# Editing a nanobody against antibiotic biosynthesis monooxygenase

The target is an antibiotic biosynthesis monooxygenase from Pseudomonadota.

Target sequence: MYAVIFRAKLRHLDDEYGEMAAKLRALAFESYHCLDFTALTEGDNEIAISYWSSLEDIKRWRDDPLHAEAQKIGAQRWYEHYQVEVVEVARRYQSS

Starting nanobody, numbered sequentially: QVQLVESGGGLVQAGGSLRLSCAASGRTDGIYFMGWFRQAPGKEREFVAVVYWSNGRTDYAHSVKGRFTISRDNAKNTVYLQMNSLKPEDTAVYYCAVLKELSSNAYRTYWGQGTQVTVSS

Predicted complex (target, then binder):
Amino acid sequence: MYAVIFRAKLRHLDDEYGEMAAKLRALAFESYHCLDFTALTEGDNEIAISYWSSLEDIKRWRDDPLHAEAQKIGAQRWYEHYQVEVVEVARRYQSS
Amino acid sequence: QVQLVESGGGLVQAGGSLRLSCAASGRTDGIYFMGWFRQAPGKEREFVAVVYWSNGRTDYAHSVKGRFTISRDNAKNTVYLQMNSLKPEDTAVYYCAVLKELSSNAYRTYWGQGTQVTVSS
């Protein structure tokens, strides 16, 4: 079990951001088998966390042409800066 | 929250067939897809098959395509996996999975307890 942690400081978010985020989310689930996703925005800070069963799926997702284009647009327009971490989940539990 | 009850696992000879079922109960609103993943000892959990709830579209891992068939009963929130032409390489714990949309920015997969499938040569 792996998580991808995205943290960004926002420059400017427009209507195209929401549309692209929704499109990428659907693509991650439908073509790359993303398992979980949560994103929160507070002020000019955004955190998005996704969960994956394998590093191979994360790599295929990272290399997706639409995802790569969205990262390029994000660096130019939406984010002042961002950070991505890929982590292995040592333990996981949840309330019912 | 959603609860998943799996059945149909067991021991079978190579070339044989099994049918798995998984029923979702409890909080069943927001289902995006239901499907199956599997995990062999010492390996990562891998995708097997999925059915999307809105339109009934299906998808399969390359390793099972043509041998496995996923189907659903929307009225019962149940999915089935018909596994034919089973191979020793199909030996794994099979997990039912449901992906729920909790909100526009939150999606979560819920898992069943898993059912063992053992294919002897």
């Amino acid at each position: 079990m792996y998580a991808v942690i995205f943290r960004a400081k926002l420059r400017h978010l427009d209507d195209e951001y929401g549309e692209m985020a929704a499109k990428l989310r659907a693509l991650a689930f439908e073509s790359y088998h993303c398992l979980d996703f949560t994103a929160l925005t507070e002020g000019d800070n955004e955190i998005a966390i996704s969960y994956w069963s394998s590093l191979e799926d994360i790599k295929r997702w990272r290399d997706d042409p639409l995802h790569a284009e969205a990262q390029k647009i994000g660096a130019q327009r939406w984010y002042e800066h961002y950070q991505v971490e890929v982590v292995e989940v040592a333990r996981r539990y949840q309330s019912s | 929250q959603v609860q998943l009850v799996e059945s149909g696992g067991g021991l079978v000879q190579a070339g044989g067939s099994l049918r798995l079922s998984c029923a979702a109960s409890g909080r069943t609103d927001g289902i995006y897809f239901m499907g199956w993943f599997r995990q062999a000892p010492g390996k990562e959990r891998e995708f097997v098959a999925v059915v999307y709830w809105s339109n009934g579209r299906t998808d399969y891992a390359h390793s099972v395509k043509g041998r496995f068939t996923i189907s659903r009963d929307n009225a019962k929130n149940t999915v089935y996996l018909q596994m034919n032409s089973l191979k020793p390489e199909d030996t794994a714990v099979y997990y039912c999975a449901v992906l729920k949309e909790l909100s526009s920015n939150a999606y979560r997969t819920y898992w069943g307890q898993g059912t063992q499938v053992t294919v002897s040569s």

All structures and binding effects described here are computed predictions, not experimental measurements.

## 1. G30D/S54L/S104E

G30D/S54L/S104E leaves the modelled interface essentially unchanged, so the starting design remains the baseline. Binder positions 30 (CDR1) and 54 (CDR2) make no lasting target contact before or after. Position 104 in CDR3 hydrogen-bonds to target R25 through its backbone, a bond glutamate preserves, and neighbouring N105 gains a hydrogen bond to the same arginine.

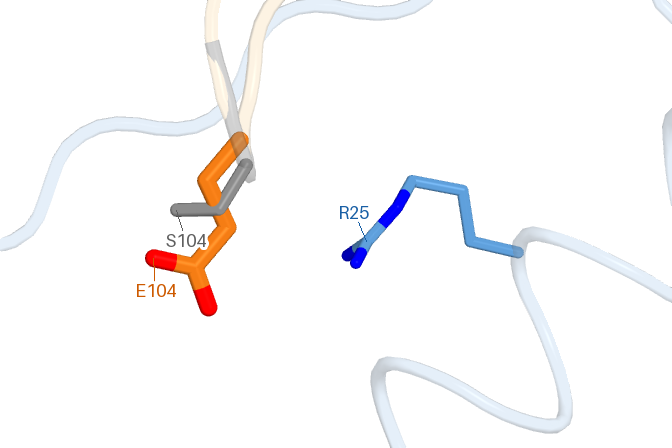
S104E beside target R25, with the old side chain gray, the new one orange and the target blue. Here and below, any dashes link polar atoms that lie close in one sampled model; the text goes by what most predictions agree on, which may be fewer bonds.

## 2. F33L/Y52D/N105Y

With F33L/Y52D/N105Y, the modelled interface deteriorates sharply, and the binder cannot be placed reliably. In the baseline, F33 (CDR1) grazes target F29, Y52 (CDR2) packs against target E30 and hydrogen-bonds to its backbone, and N105 pairs backbones with target A39. Aspartate could repel E30, but its effect is not isolated.

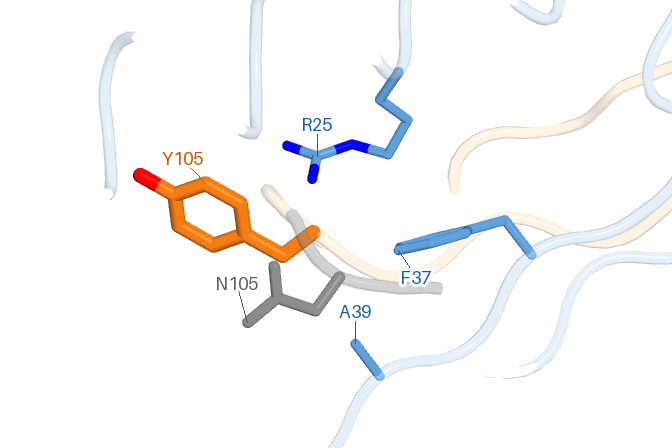
N105Y overlaid on the baseline pose, near target R25, F37 and A39.

## 3. Y32R/Y52L

Y32R/Y52L makes the modelled interface deteriorate. Both tyrosines lie against the target helix and hydrogen-bond to its E30, with Y32 in CDR1 also covering target F29. Arginine might seem a natural partner for glutamate, but no dependable pose emerges to support that pairing.

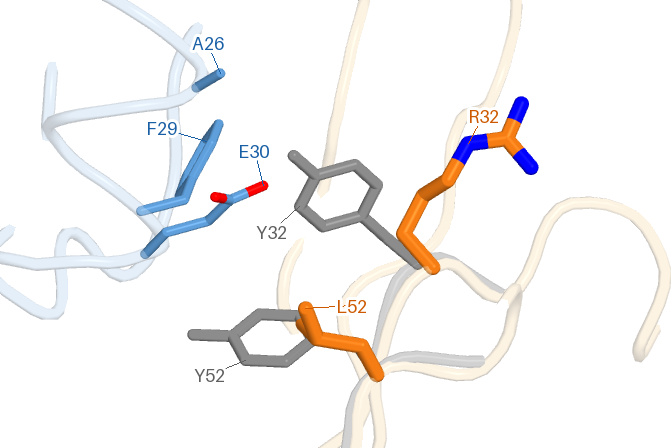
Y32R/Y52L superimposed on the baseline pose, with target A26, F29 and E30.

## 4. Y52L

Under Y52L alone, the modelled interface deteriorates severely. Leucine lacks the hydroxyl needed to bond to the backbone of target E30. This baseline may depend on that anchor, although the variant's own contacts are uncertain.

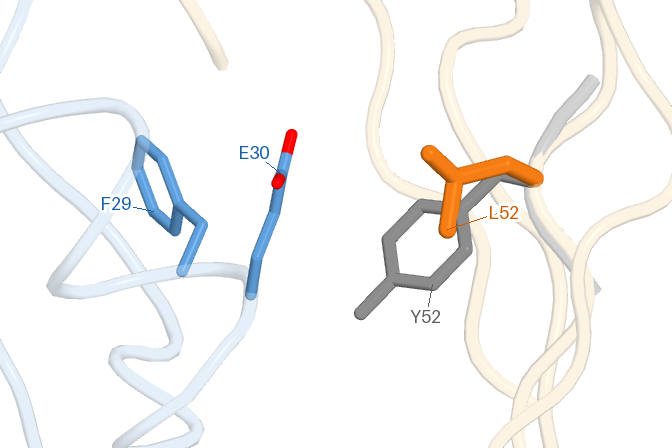
Y52L laid onto the baseline pose beside target F29 and E30.

## 5. F33M

F33M causes a large deterioration of the modelled interface and leaves the pose unresolved. A flexible chain replaces a rigid ring, but that ring only brushes target F29, so the contacts do not explain the size of the loss.

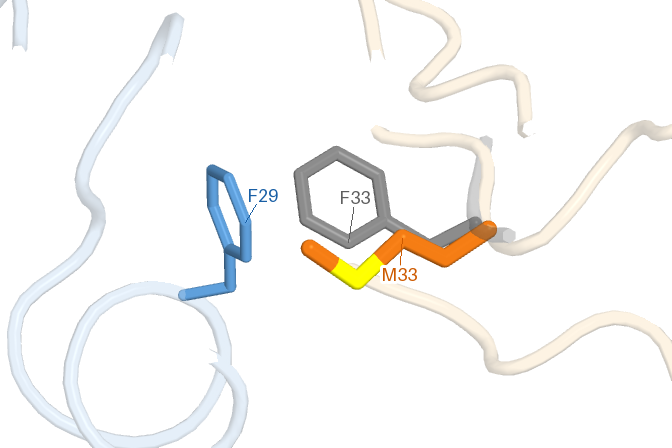
F33M overlaid on the baseline pose next to target F29.

## 6. L99A/R108Y

After L99A/R108Y in CDR3, the modelled interface deteriorates greatly. L99 normally rests against target F29, while R108 hydrogen-bonds to Q94 in a target loop. Alanine may be too short to cover the aromatic ring, but the pose is unreliable and either edit could contribute.

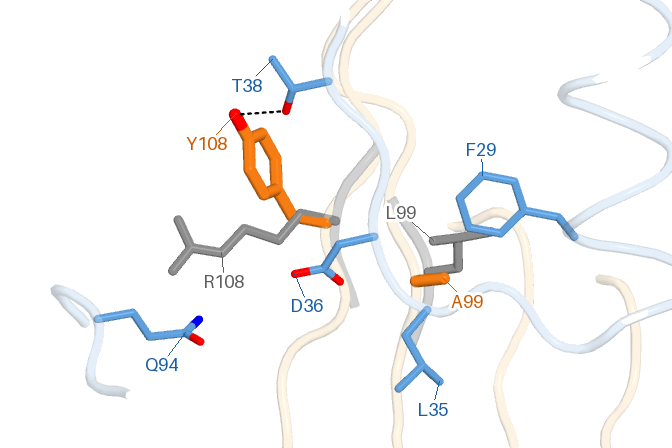
L99A/R108Y with target F29, L35, D36, T38 and Q94.

## 7. R108L

The modelled interface holds steady with R108L, which is not retained. Leucine gives up the bond to target Q94 and only skims target D36 and T38. Binder Y107 and T109 gain hydrogen bonds to target R25 and D36 respectively, while T109 loses its backbone pairing with target L35. The Q94 bond thus appears replaceable.

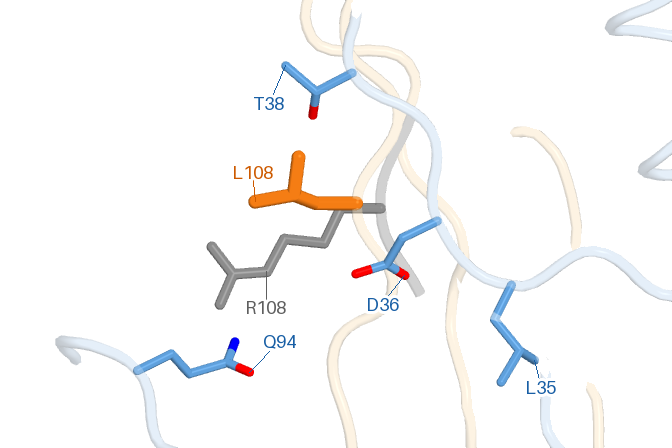
R108L among target L35, D36, T38 and Q94.

## 8. Y52I/L99V

With Y52I/L99V, the modelled interface deteriorates, and the binder's placement becomes doubtful. Isoleucine cannot reproduce the tyrosine's bond to target E30, and the shorter valine may reach target F29 less well. Either could loosen the hold on the helix.

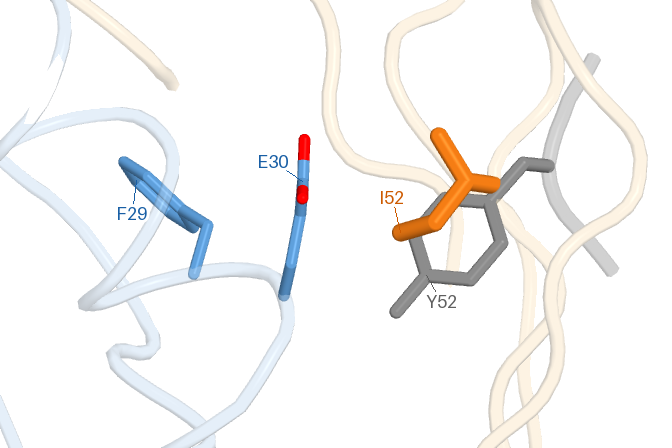
Y52I beside target F29 and E30.

## 9. L99F/Y107R

L99F/Y107R makes the modelled interface deteriorate steeply, with no trustworthy pose. In the baseline, Y107 of CDR3 nestles against target R25, F29 and F37 and pairs backbones with that F37. Arginine would bring positive charge near R25, while phenylalanine at 99 might crowd F29.

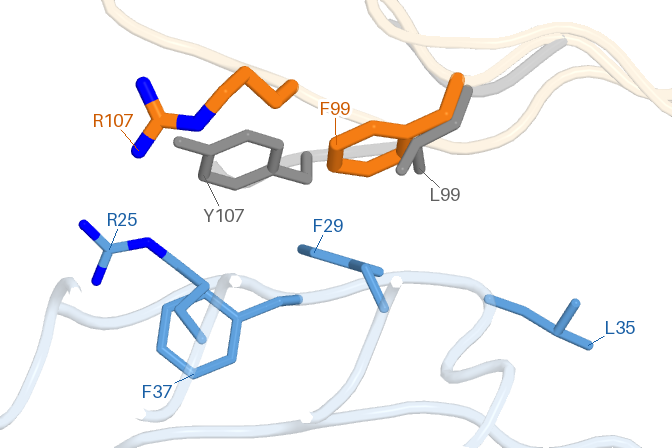
L99F/Y107R laid onto the baseline pose, with target R25, F29, L35 and F37.

## 10. S104K

S104K alone produces a severe deterioration of the modelled interface. Serine bonds to target R25 through its backbone, which lysine could also do. Since glutamate is tolerated in step 1, charge repulsion is plausible, but the pose is too uncertain to confirm it.

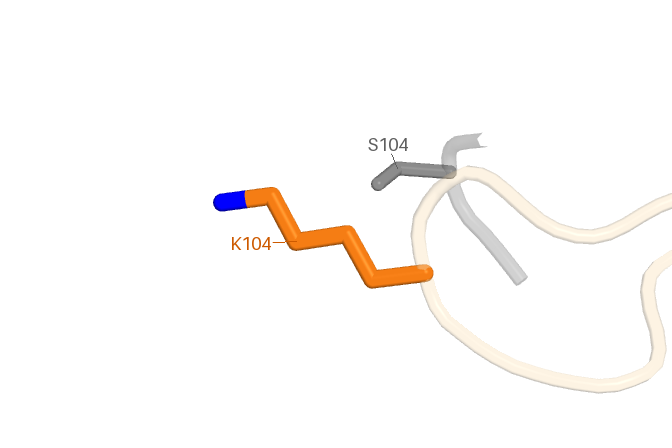
S104K overlaid on the baseline pose, with no target residue near enough to draw.

## 11. D59T/T109S

The modelled interface deteriorates under D59T/T109S, leaving the new contacts undefined. D59 in CDR2 only grazes target E30 and H33, whereas T109 in CDR3 hydrogen-bonds along the target strand at L35 and D36 and packs against L35. Serine keeps the hydroxyl but drops a methyl group, possibly weakening that packing.

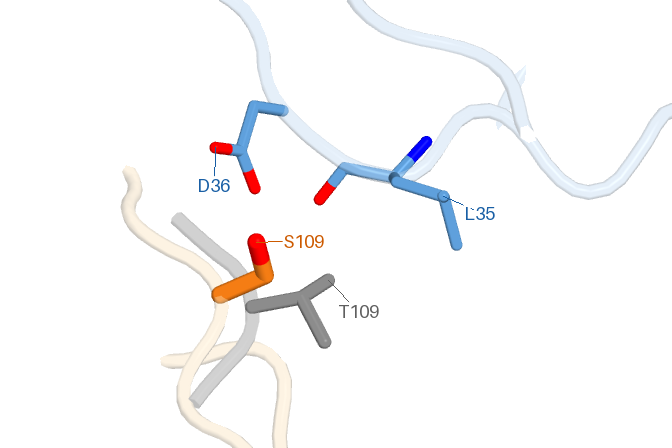
T109S superimposed on the baseline pose beside target L35 and D36.

## 12. D59N/A106H/R108K

With D59N/A106H/R108K, the modelled interface improves, and this variant becomes the baseline. N59 hydrogen-bonds to the backbone of target E30, plausibly because a neutral donor suits this acidic spot better than aspartate. H106 packs against and hydrogen-bonds to target T38, which alanine scarcely reaches, and K108 preserves the bond to target Q94. No single edit can be credited.

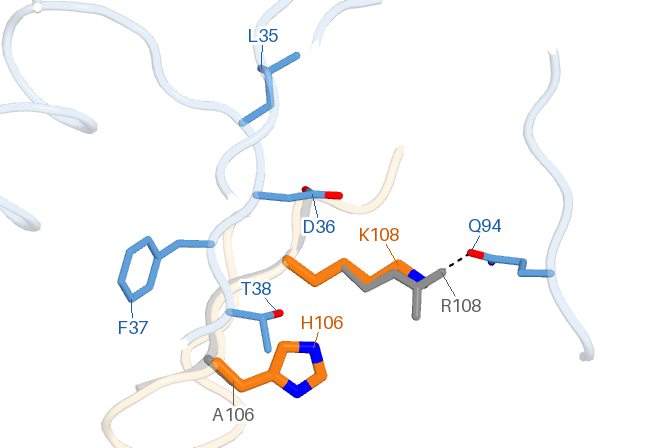
A106H/R108K with target L35, D36, F37, T38 and Q94.

## 13. Y52L

Y52L, applied to this baseline, improves the modelled interface and is kept. Leucine loses the hydrogen bond to target E30 and touches it only lightly, while framework E44 shifts its packing from target S54 to target Y2. The reversal of step 4 shows that context matters: N59 now bonds to the E30 backbone and may make the tyrosine unnecessary.

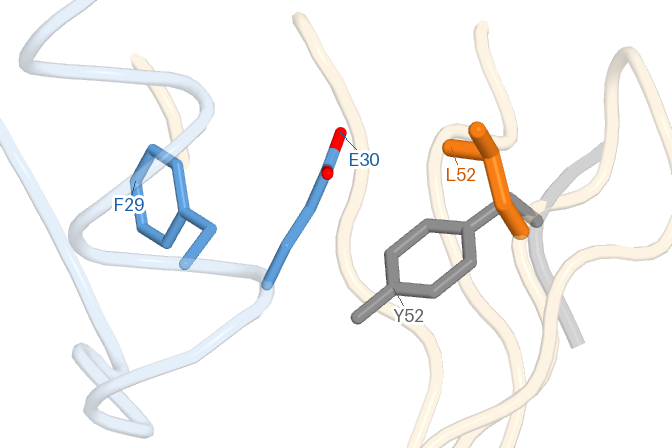
Y52L next to target F29 and E30.

## 14. L99M/N105H

Following L99M/N105H, the modelled interface deteriorates sharply, and no clear binding arrangement emerges. The edits put a more flexible chain against target F29 and a bulkier ring against target A39. Either might disturb a close fit.

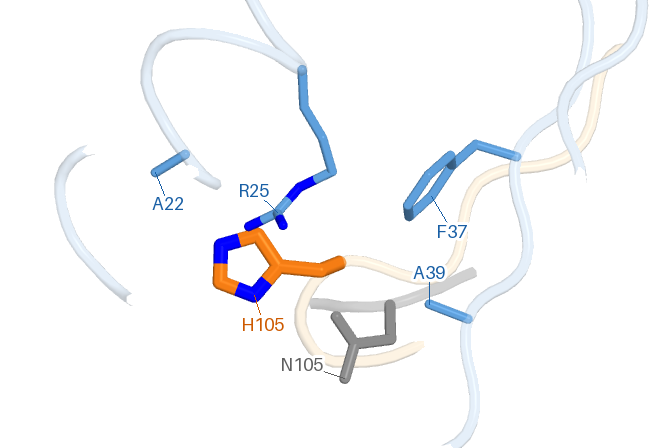
N105H overlaid on the baseline pose, with target A22, R25, F37 and A39.

## 15. F33L

F33L makes the modelled interface deteriorate greatly. F33 packs against target F29 in this baseline, and leucine may fail to reproduce that aromatic contact, though the variant cannot be positioned with confidence.

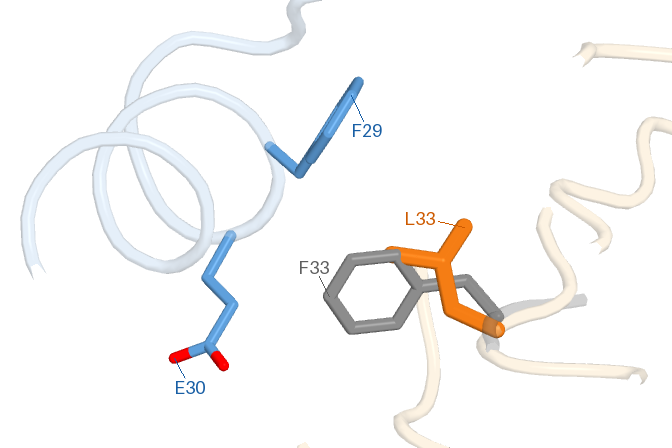
F33L laid onto the baseline pose near target F29 and E30.

## 16. N59I/N105Y/Y107E

Under N59I/N105Y/Y107E, the modelled interface deteriorates severely and the pose is indeterminate. Isoleucine has no side-chain donor for target E30, tyrosine adds bulk at target A39, and glutamate brings charge to target F29 and F37. Any attraction to target R25 appears insufficient to compensate.

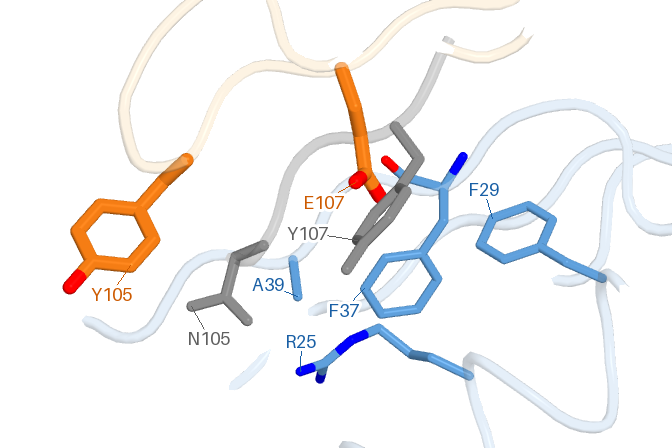
N105Y/Y107E superimposed on the baseline pose, with target R25, F29, F37 and A39.

## 17. F33S/Y107L

The modelled interface improves with F33S/Y107L, and both edits enter the baseline. L107 keeps the packing against target R25 and F29 and the backbone bond to target F37, but no longer packs against F37. S33 has no stable target contact, and H106 stops packing against target T38. These losses do not explain the gain, and serine may be acceptable only alongside L107.

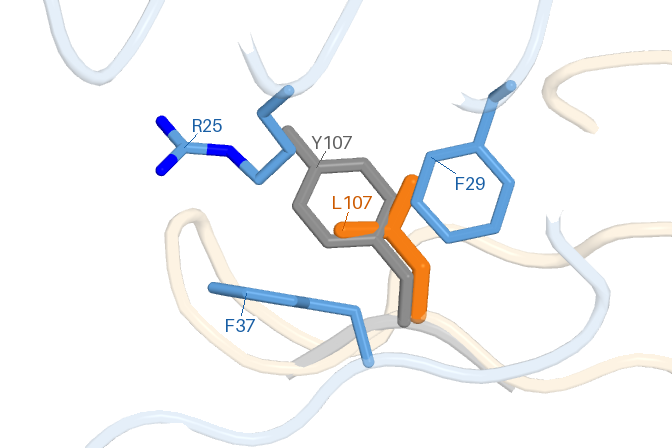
Y107L among target R25, F29 and F37.

## 18. Y32H/N59D/L107R

Y32H/N59D/L107R brings a large deterioration of the modelled interface. H32 and D59 both lose the hydrogen bonds to target E30 and merely brush it. R107 retains its contacts with target F29 and F37 but stops packing against target R25. Like charges may repel at both E30 and R25.

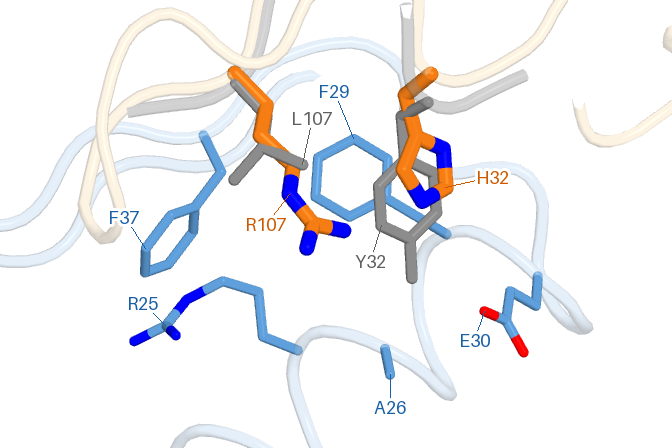
Y32H/L107R with target R25, A26, F29, E30 and F37.

## 19. N105K/L107G/K108R

With N105K/L107G/K108R, the modelled interface deteriorates. Backbone bonds to target A39 and F37 survive, as does the bond to target Q94. However, K105 loses the hydrogen bond to target R25 and the packing against A39, while G107 has no side chain to cover target R25 and F29. New packing of binder L102 against F29 apparently falls short of compensating.

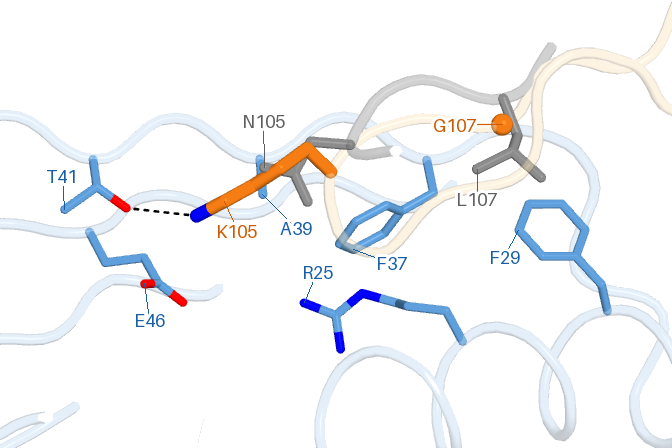
N105K/L107G near target R25, F29, F37 and A39.

## What the target favours

The best design is that of step 17, carrying F33S/Y52L/D59N/A106H/Y107L/R108K. Its modelled interface is greatly improved over the start and is predicted with moderate confidence.

Final sequence: QVQLVESGGGLVQAGGSLRLSCAASGRTDGIYSMGWFRQAPGKEREFVAVVLWSNGRTNYAHSVKGRFTISRDNAKNTVYLQMNSLKPEDTAVYYCAVLKELSSNHLKTYWGQGTQVTVSS

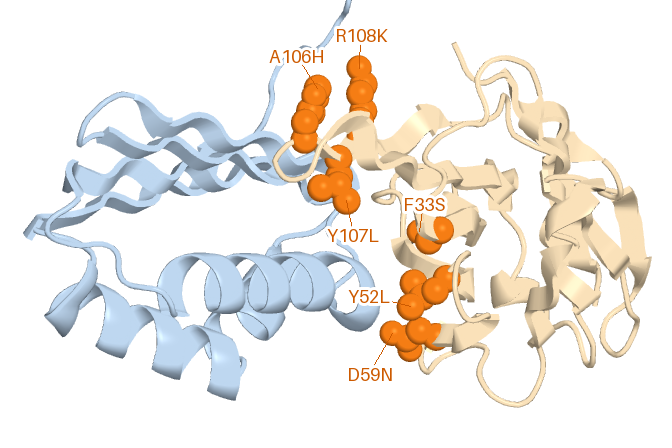
The final complex, with the target pale blue, the binder pale orange and side chains that differ from the start as orange spheres.

The predictions favour a CDR3 whose backbone at 105, 107 and 109 pairs with the target strand at A39, F37 and L35. Side chains appear to matter too: asparagine at 105, threonine at 109, and hydrophobic leucines at 99 and 107 against target F29. Position 108 is more permissive. In the unedited framework, binder F37 and W111 cover target L35, F47 meets target H33, and E44 and R45 bond to target Y2 and S53.

Around target E30, the predictions favour neutral hydrogen-bond donors, Y32 and N59, with leucine at 52 helping only after D59N/A106H/R108K. They disfavour lysine at 104 and lone leucine or methionine edits at 33. Variants that replace L99 or N105, or put charge or glycine at 107, also fare worse, although always in combination with other edits.